A minibinder against bacterial tRNA pseudouridine synthase A

Target, tRNA pseudouridine synthase A: MKIKLVIHYDGTRFMGWQRQPGKLTIQGKIEDALYKLYHRNLKIYGASRTDAGVHAKGQVAHFIAPITGAPPKNLAHKINPYLPSDIRIRSAEKVADDFHARESARSKRYEYVILNHPHEISTSLHLWWVTHPLDIVPMNEACQYLLGSHDFSSFQSSGSHSPTPIREIFEAFWKREKDHVIFTIRGSGFLKFMVRNLVGTLTLVGQKKITPLDFKAILEKKNRSDAGATAPACGLTLIEICYA

Starting binder: EKKKLTEKQLEELKEIAREMAEAIKEAGGDGDELFEFFAEQLKFNLASQGLPPDEIEKVIKELRKTYDEVMKQ

In silico complex, binder last:
Amino acid sequence: MKIKLVIHYDGTRFMGWQRQPGKLTIQGKIEDALYKLYHRNLKIYGASRTDAGVHAKGQVAHFIAPITGAPPKNLAHKINPYLPSDIRIRSAEKVADDFHARESARSKRYEYVILNHPHEISTSLHLWWVTHPLDIVPMNEACQYLLGSHDFSSFQSSGSHSPTPIREIFEAFWKREKDHVIFTIRGSGFLKFMVRNLVGTLTLVGQKKITPLDFKAILEKKNRSDAGATAPACGLTLIEICYA
Amino acid sequence: EKKKLTEKQLEELKEIAREMAEAIKEAGGDGDELFEFFAEQLKFNLASQGLPPDEIEKVIKELRKTYDEVMKQ
Repeated sequence: MKIKLVIHYDGTRFMGWQRQPGKLTIQGKIEDALYKLYHRNLKIYGASRTDAGVHAKGQVAHFIAPITGAPPKNLAHKINPYLPSDIRIRSAEKVADDFHARESARSKRYEYVILNHPHEISTSLHLWWVTHPLDIVPMNEACQYLLGSHDFSSFQSSGSHSPTPIREIFEAFWKREKDHVIFTIRGSGFLKFMVRNLVGTLTLVGQKKITPLDFKAILEKKNRSDAGATAPACGLTLIEICYA
Repeated sequence: EKKKLTEKQLEELKEIAREMAEAIKEAGGDGDELFEFFAEQLKFNLASQGLPPDEIEKVIKELRKTYDEVMKQ
């Protein structure tokens, strides 16, 4: 029986989603919980591989449960007691046999949160604090150049195994809610560190260190060294995976 | 004038370091990579807030001491 999980996690204490020998990972903890529940080594398949320290509100995974008969009621409630408090299964439901958490996905949406305030110190592990004033108007002008299908090599970090740097962006914009400056981006998929590299470069636009046209030129040069520094992982949250 | 963490803020971070060490020990892990990654991200975030480098290094040293103490138990 194929089960779809919707997963919430604080990524602070994890070396990312992907299970690695000897590392604390989100996938590893969930697979260990499933072992405790079913006494089987069950593999889960995530829609997005989130990096170390990145959070999620709506990560999606699937697995094949060793269940015969009626679909389980309250399965999320049965898994959660075996998980640490920073990982929660929000829902668990039976899905069609041809569902695949990654391959069936039509889009993925991330948010990046910046606290833009000159005077407070925050130890929050869910935002990036930037003291230099950010102007979201030119940042949003720059985002218009991201829409559609492009070569995103300028925002790809080294060590990627992706066969192509081409991605499609459906939405990209900044909103200010008092001291919170929030980036939203929805796309078909993202290159290694791509969202954090975009944020790091767009903050240069917001600080007026480069113009929106300079940002467009960076995108077109297809050279990572021209882009800004990678923004910290703690500001990034995977919000949802869309299948419709 | 110099920015630094309050005692409450520092204690909150130390508790995270303790919890990391406890989770690593429970899993049978031996790597400090998670703590080092956490420390580097925290340094970057504190620097972005205007903490001077010497204050940042003091914070990291306290967290490492806390982490190491739990790992040795």

All structures and binding effects described here came from computation, not experiment.

The first step combined p.Leu34Lys and p.Gln49Asn in the binder's second helix. The complex was predicted to be looser than with the reference, the best design so far and here the starting binder. Leu34 had rested against target Arg13, Phe14 and Met15, while Gln49 had lain against Ile121 and Trp129 and hydrogen-bonded to the Ser122 backbone. The variant could not be placed reliably, and neither mutation could be blamed alone.

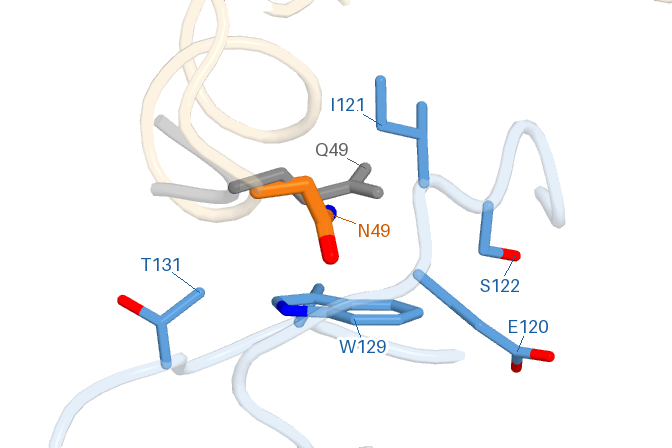
The p.Gln49Asn variant laid onto the earlier pose near target Ile121, Ser122 and Trp129, with the old side chain gray, the new one orange and target residues blue. Here and below, any dashes link polar atoms that lie close in one sampled model; the discussion ignores those that don't recur across predictions.

By the model's reckoning, p.Gln49Lys alone made a weaker binder than the reference. Its pose was uncertain, but lysine's charged tip may have been a poor substitute for a neutral amide between target Ile121 and Trp129.

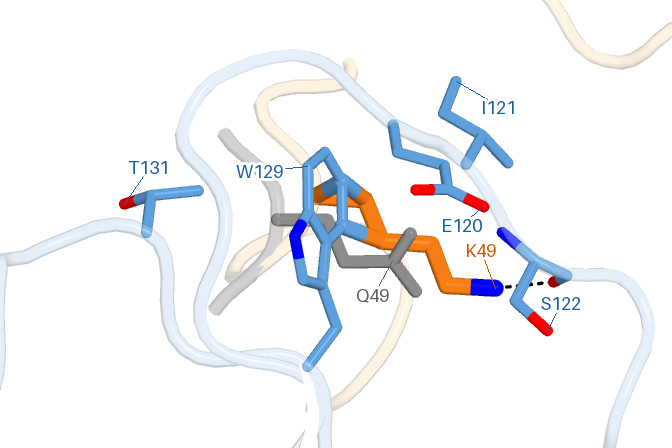
Mutation p.Gln49Lys beside target Ile121, Ser122 and Trp129.

Carrying p.Leu34Tyr and p.Gln49Asp, the binder was expected to bind less readily. No dependable pose emerged. Aspartate shortened and charged the side chain that had reached the target's Ser122 backbone, while tyrosine added bulk at position 34; either could have mattered.

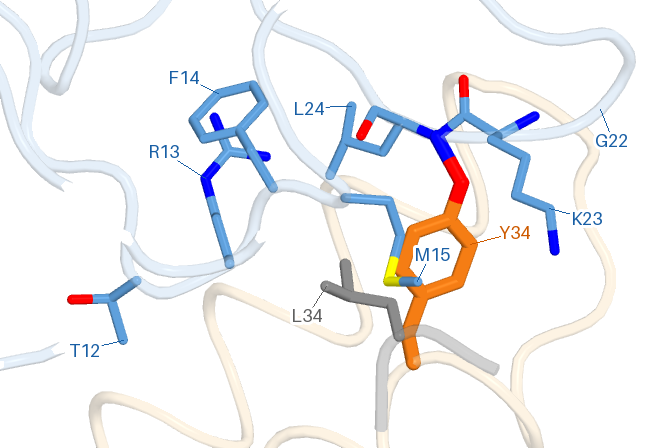
Mutation p.Leu34Tyr beside target Arg13, Phe14 and Met15.

Predicted affinity increased following p.Gln41Glu, in the second helix. Glutamine had touched target Pro232 and hydrogen-bonded to the Ala233 backbone. Glutamate kept both interactions and added a salt bridge to Arg196, so the gain probably came from supplying a complementary charge with little change of shape. This variant became the reference.

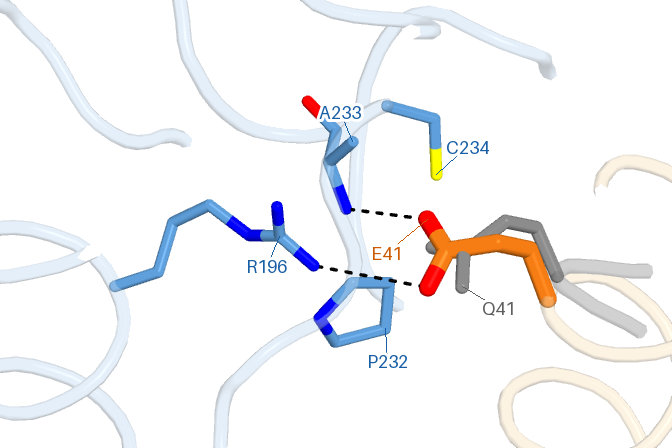
Mutation p.Gln41Glu with target Arg196, Pro232 and Ala233.

With p.Glu41Pro, the complex was likely far looser than with the reference, and its arrangement was unresolved. Proline could not reproduce the salt bridge to target Arg196 and, lacking a backbone NH, may also have distorted the helix.

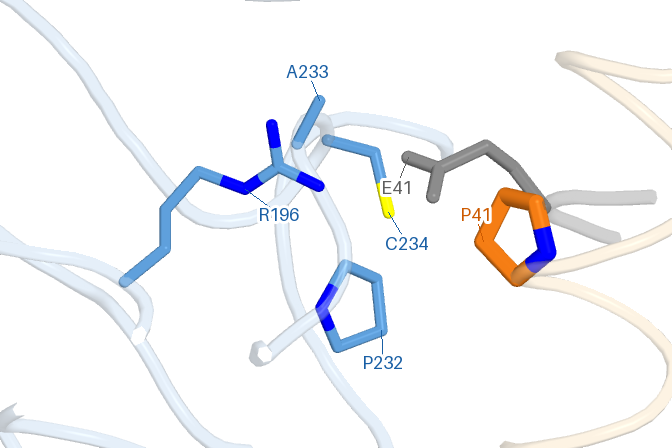
Mutation p.Glu41Pro near target Arg196, Pro232 and Ala233.

The next variant, with p.Ile16Lys and p.Leu34Tyr, was computed to be a weaker binder. Lys16, in the first helix, still met target Leu125, but brought a charge toward a nonpolar partner. Tyr34 kept Arg13 and Met15 and hydrogen-bonded to the Thr12 backbone, but left Phe14. Smaller contacts shifted elsewhere, and the cost could not be divided between the mutations.

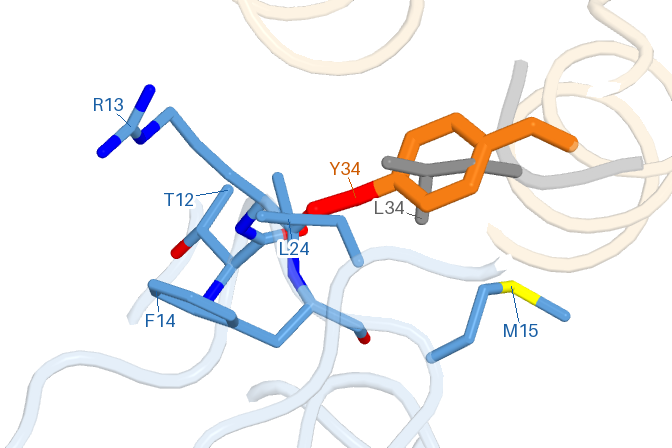
Mutation p.Leu34Tyr among target Thr12, Arg13, Phe14 and Met15.

After p.Glu19Asp, the binder was predicted to bind about as before. Glu19, in the first helix, had formed a salt bridge with target Arg13, which the shorter aspartate only grazed. The bridge may have been worth little, or a new hydrogen bond from binder Glu12 to target Thr123 may have compensated. The reference was retained.

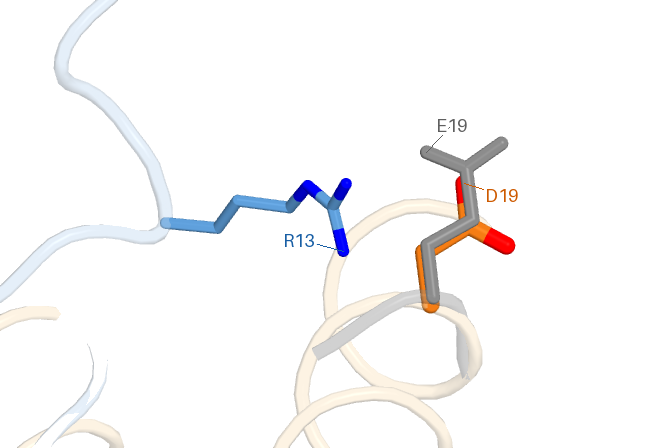
Mutation p.Glu19Asp opposite target Arg13.

Modelled affinity fell sharply following p.Glu41Trp, and no trustworthy pose was found. A large neutral ring presumably fitted poorly where glutamate had paired with target Arg196 and the Ala233 backbone.

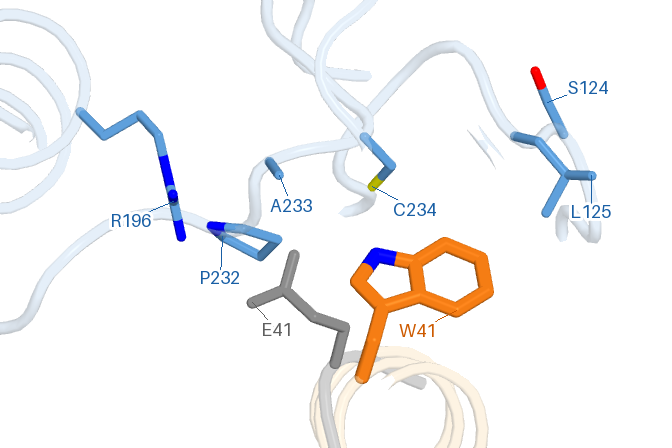
Mutation p.Glu41Trp near target Arg196, Pro232 and Ala233.

The complex bearing p.Phe44Ile was likely about as tight as the reference complex. Phenylalanine, in the second helix, had covered target Trp128, Ala229 and Pro232, whereas isoleucine reached only Pro232. The Glu12 hydrogen bond appeared here too. The aromatic ring seemed dispensable, but the mutation was not adopted.

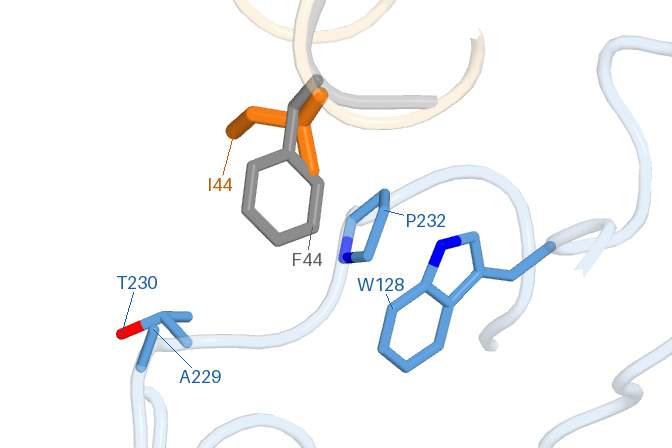
Mutation p.Phe44Ile with target Trp128, Ala229 and Pro232.

The model rated the p.Ala23Trp variant about as good a binder as the reference. Alanine, in the first helix, had just brushed target Leu24. Tryptophan spread over Arg13, Phe14, Leu24, Lys29 and Pro84 and hydrogen-bonded to the Arg13 backbone. The Glu12 bond recurred, while binder Lys3 and Leu5 lost contact with target Ile121 and Thr123. The broader footprint brought no net benefit and was not kept.

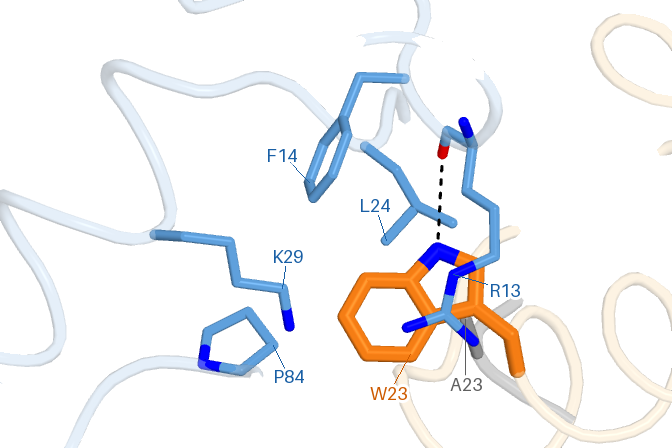
Mutation p.Ala23Trp among target Arg13, Phe14, Leu24, Lys29 and Pro84.

Given p.Ile16Val and p.Glu41Asn together, the binder was expected to bind much less readily, and its position was unclear. Both side chains became shorter, one facing target Leu125 and the other Arg196. Loss of charge and reach at position 41 was a plausible cause, although valine was never tested separately.

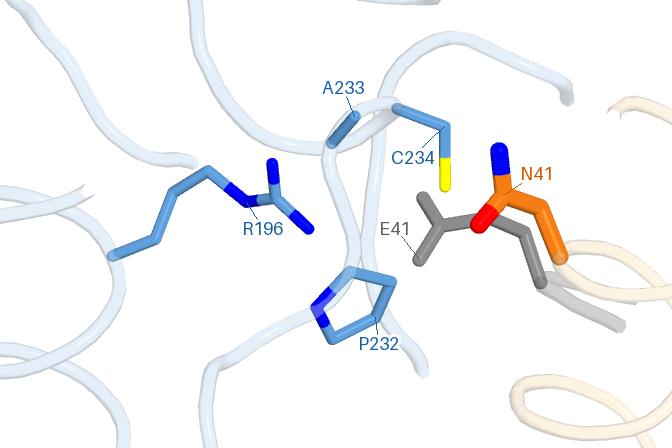
Mutation p.Glu41Asn near target Arg196, Pro232 and Ala233.

Computed affinity dropped steeply following p.Leu34Tyr with p.Gln49Leu, again without a reliable pose. Leucine had no amide to offer the target's Ser122 backbone. Every variant containing Tyr34 had fared worse, but each had carried a second mutation, so tyrosine's own effect remained unknown.

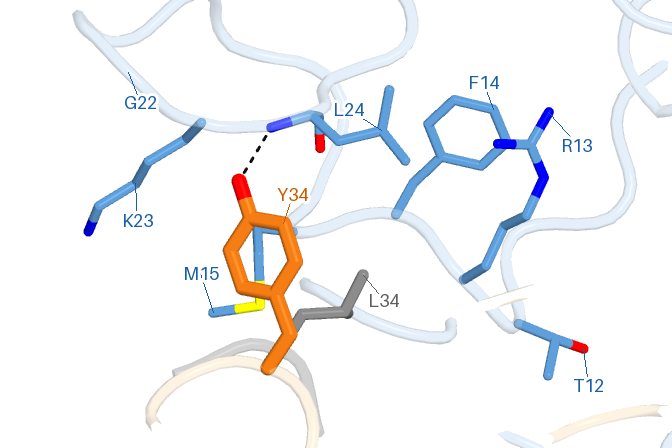
Mutation p.Leu34Tyr near target Arg13, Phe14, Met15 and Leu24.

The complex formed with p.Ala23Gly was predicted to be tighter than with the reference. Glycine made only glancing contact with target Arg13 and Leu24, much as alanine had with Leu24, so local contacts did not explain the result. Nearby, however, binder Glu26 gained a salt bridge to target Lys29, perhaps through a small adjustment of the first helix. This variant became the reference.

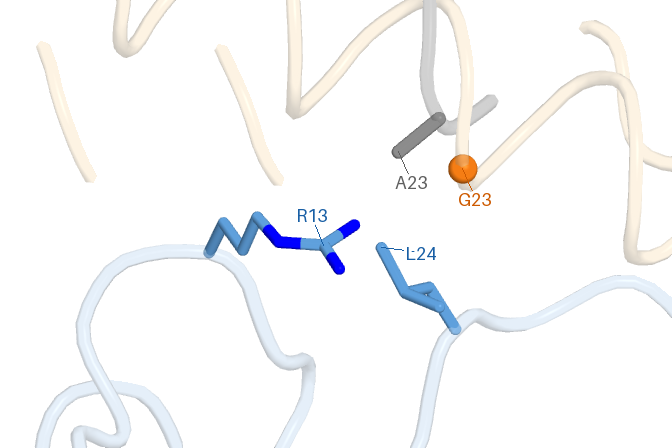
Mutation p.Ala23Gly beside target Arg13 and Leu24.

In the calculation, p.Asn45Pro gave a weaker binder. Asn45, in the second helix, had hydrogen-bonded to the backbone of target Leu127 and Trp129 and leaned on Trp128. Proline held no lasting contact. Binder Gln9, Leu13 and Phe38 also lost their interactions with target Ile121, Thr123 and Leu125, respectively, and binder Glu19 came near the like-charged target Asp86. Such scattered changes suggested that a disturbed helix had shifted the interface.

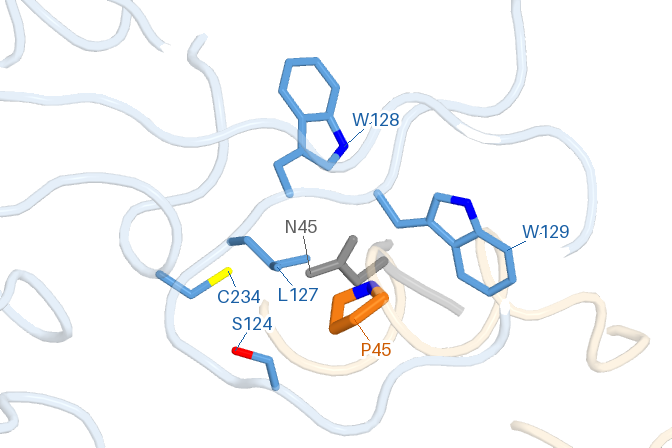
Mutation p.Asn45Pro near target Leu127, Trp128 and Trp129.

With p.Glu26Trp and p.Ser48Tyr, the binder was predicted to engage the target less readily. Trp26 exchanged the Lys29 salt bridge for packing against target Leu24, Lys29 and Asp32. Tyr48, in the second helix, lay against Trp128, Trp129 and Val130, but the backbone hydrogen bond between position 48 and Thr131 disappeared, as did binder Asn45's contact with Trp128. Together, the rings apparently failed to repay what they displaced.

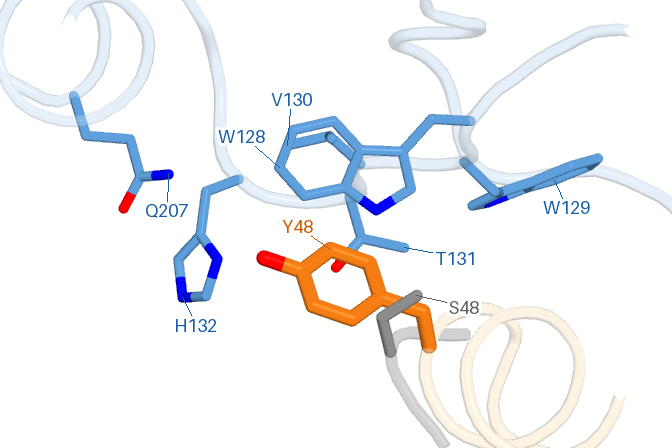
Mutation p.Ser48Tyr with target Trp128, Trp129, Val130 and Thr131.

Predicted affinity rose greatly following p.Ala27Ile and p.Asn45Leu. In the first helix, isoleucine settled against target Gly22, Lys23 and Leu24, which alanine had scarcely reached. Leu45 gave up asparagine's hydrogen bonds, kept Trp128 and added Pro232 and Cys234. Binder Phe38 lost contact with target Thr12. Both mutations extended nonpolar packing, though this step could not separate their contributions, and both passed into the new reference.

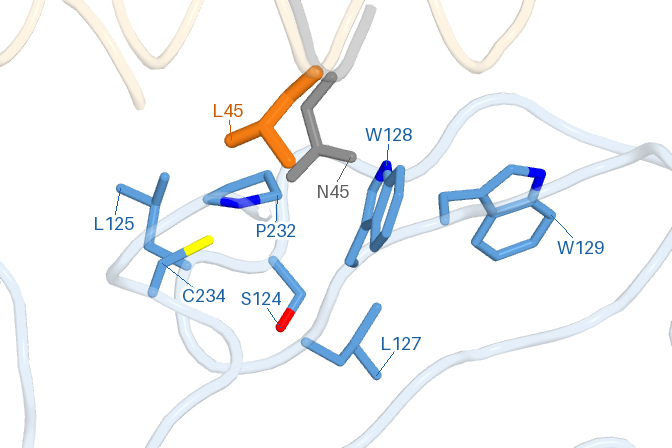
Mutation p.Asn45Leu among target Trp128, Pro232 and Cys234.

After the reversion p.Leu45Asn, the complex was likely looser than with the reference. The hydrogen bonds to target Leu127 and Trp129 returned, and the contacts with Pro232 and Cys234 vanished. Because Ile27 stayed, this isolated a benefit of Leu45. Filling the nonpolar site was probably worth more than hydrogen bonds that first required an amide to shed its water.

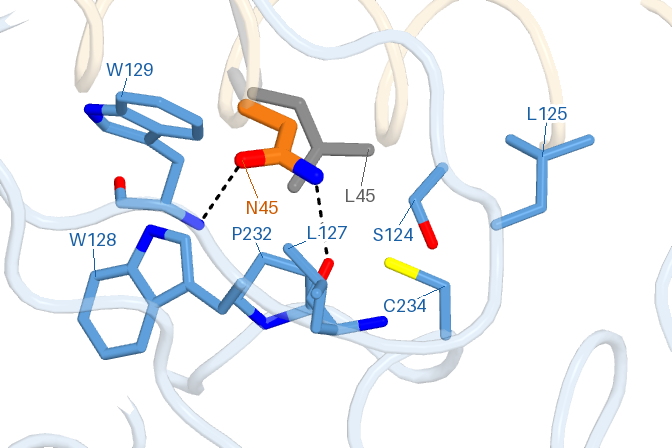
Mutation p.Leu45Asn with target Leu127, Trp128, Trp129, Pro232 and Cys234.

By the model's estimate, p.Met20Ser produced a weaker binder. Methionine, in the first helix, had lain along target Arg13, whereas serine hardly reached Arg13 or Leu24. Binder Leu34 also lost Arg13, Phe14 and Leu24, although binder Asp30 and Phe37 gained contacts. Methionine's bulk may therefore have supported the neighbouring packing as well as its own.

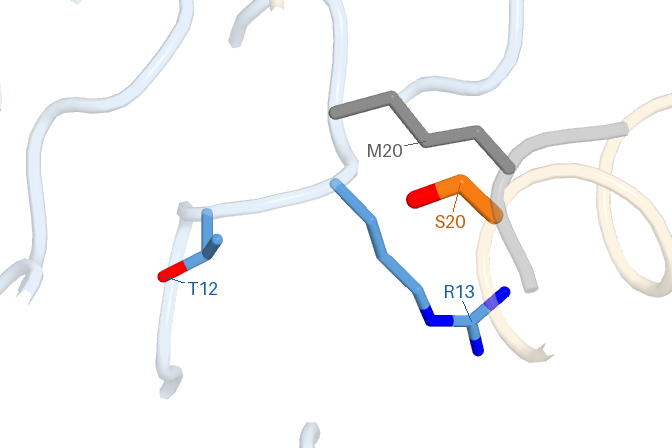
Mutation p.Met20Ser near target Thr12 and Arg13.

The best design overall carried p.Ala23Gly, p.Ala27Ile, p.Gln41Glu and p.Asn45Leu. Its interface was modelled with confidence, and it was predicted to bind far better than the starting binder.

Final binder: EKKKLTEKQLEELKEIAREMAEGIKEIGGDGDELFEFFAEELKFLLASQGLPPDEIEKVIKELRKTYDEVMKQ

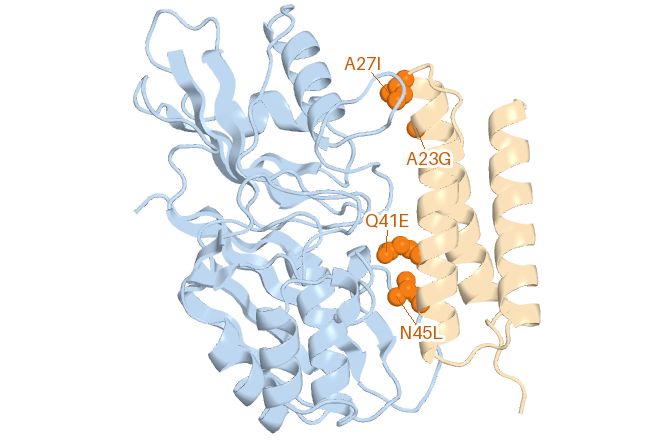
The whole final complex, with the target pale blue, the binder pale orange and the side chains that differ from the start as orange spheres.

The predictions favored a second helix presenting glutamate at binder position 41, to meet target Arg196 and the Ala233 backbone, and leucine at 45, against Trp128, Pro232 and Cys234. They supported keeping Gln49 at the Ser122 backbone and, less directly, Leu34 against Arg13, Phe14 and Met15. On the first helix they favored methionine's bulk at 20 and glycine at 23. Ile16 against Leu125, Glu26 opposite Lys29 and Ile27 against Gly22 to Leu24 belonged to the best arrangement, but were never tested singly. Positions 19 and 44 tolerated smaller side chains of similar character.

The predictions disfavored proline at 41 or 45, tryptophan at 41, lysine at 49 and serine at 20. Large aromatic rings introduced at 23, 26, 34 or 48, alone or with another mutation, never brought a predicted gain, even where they touched more of the target.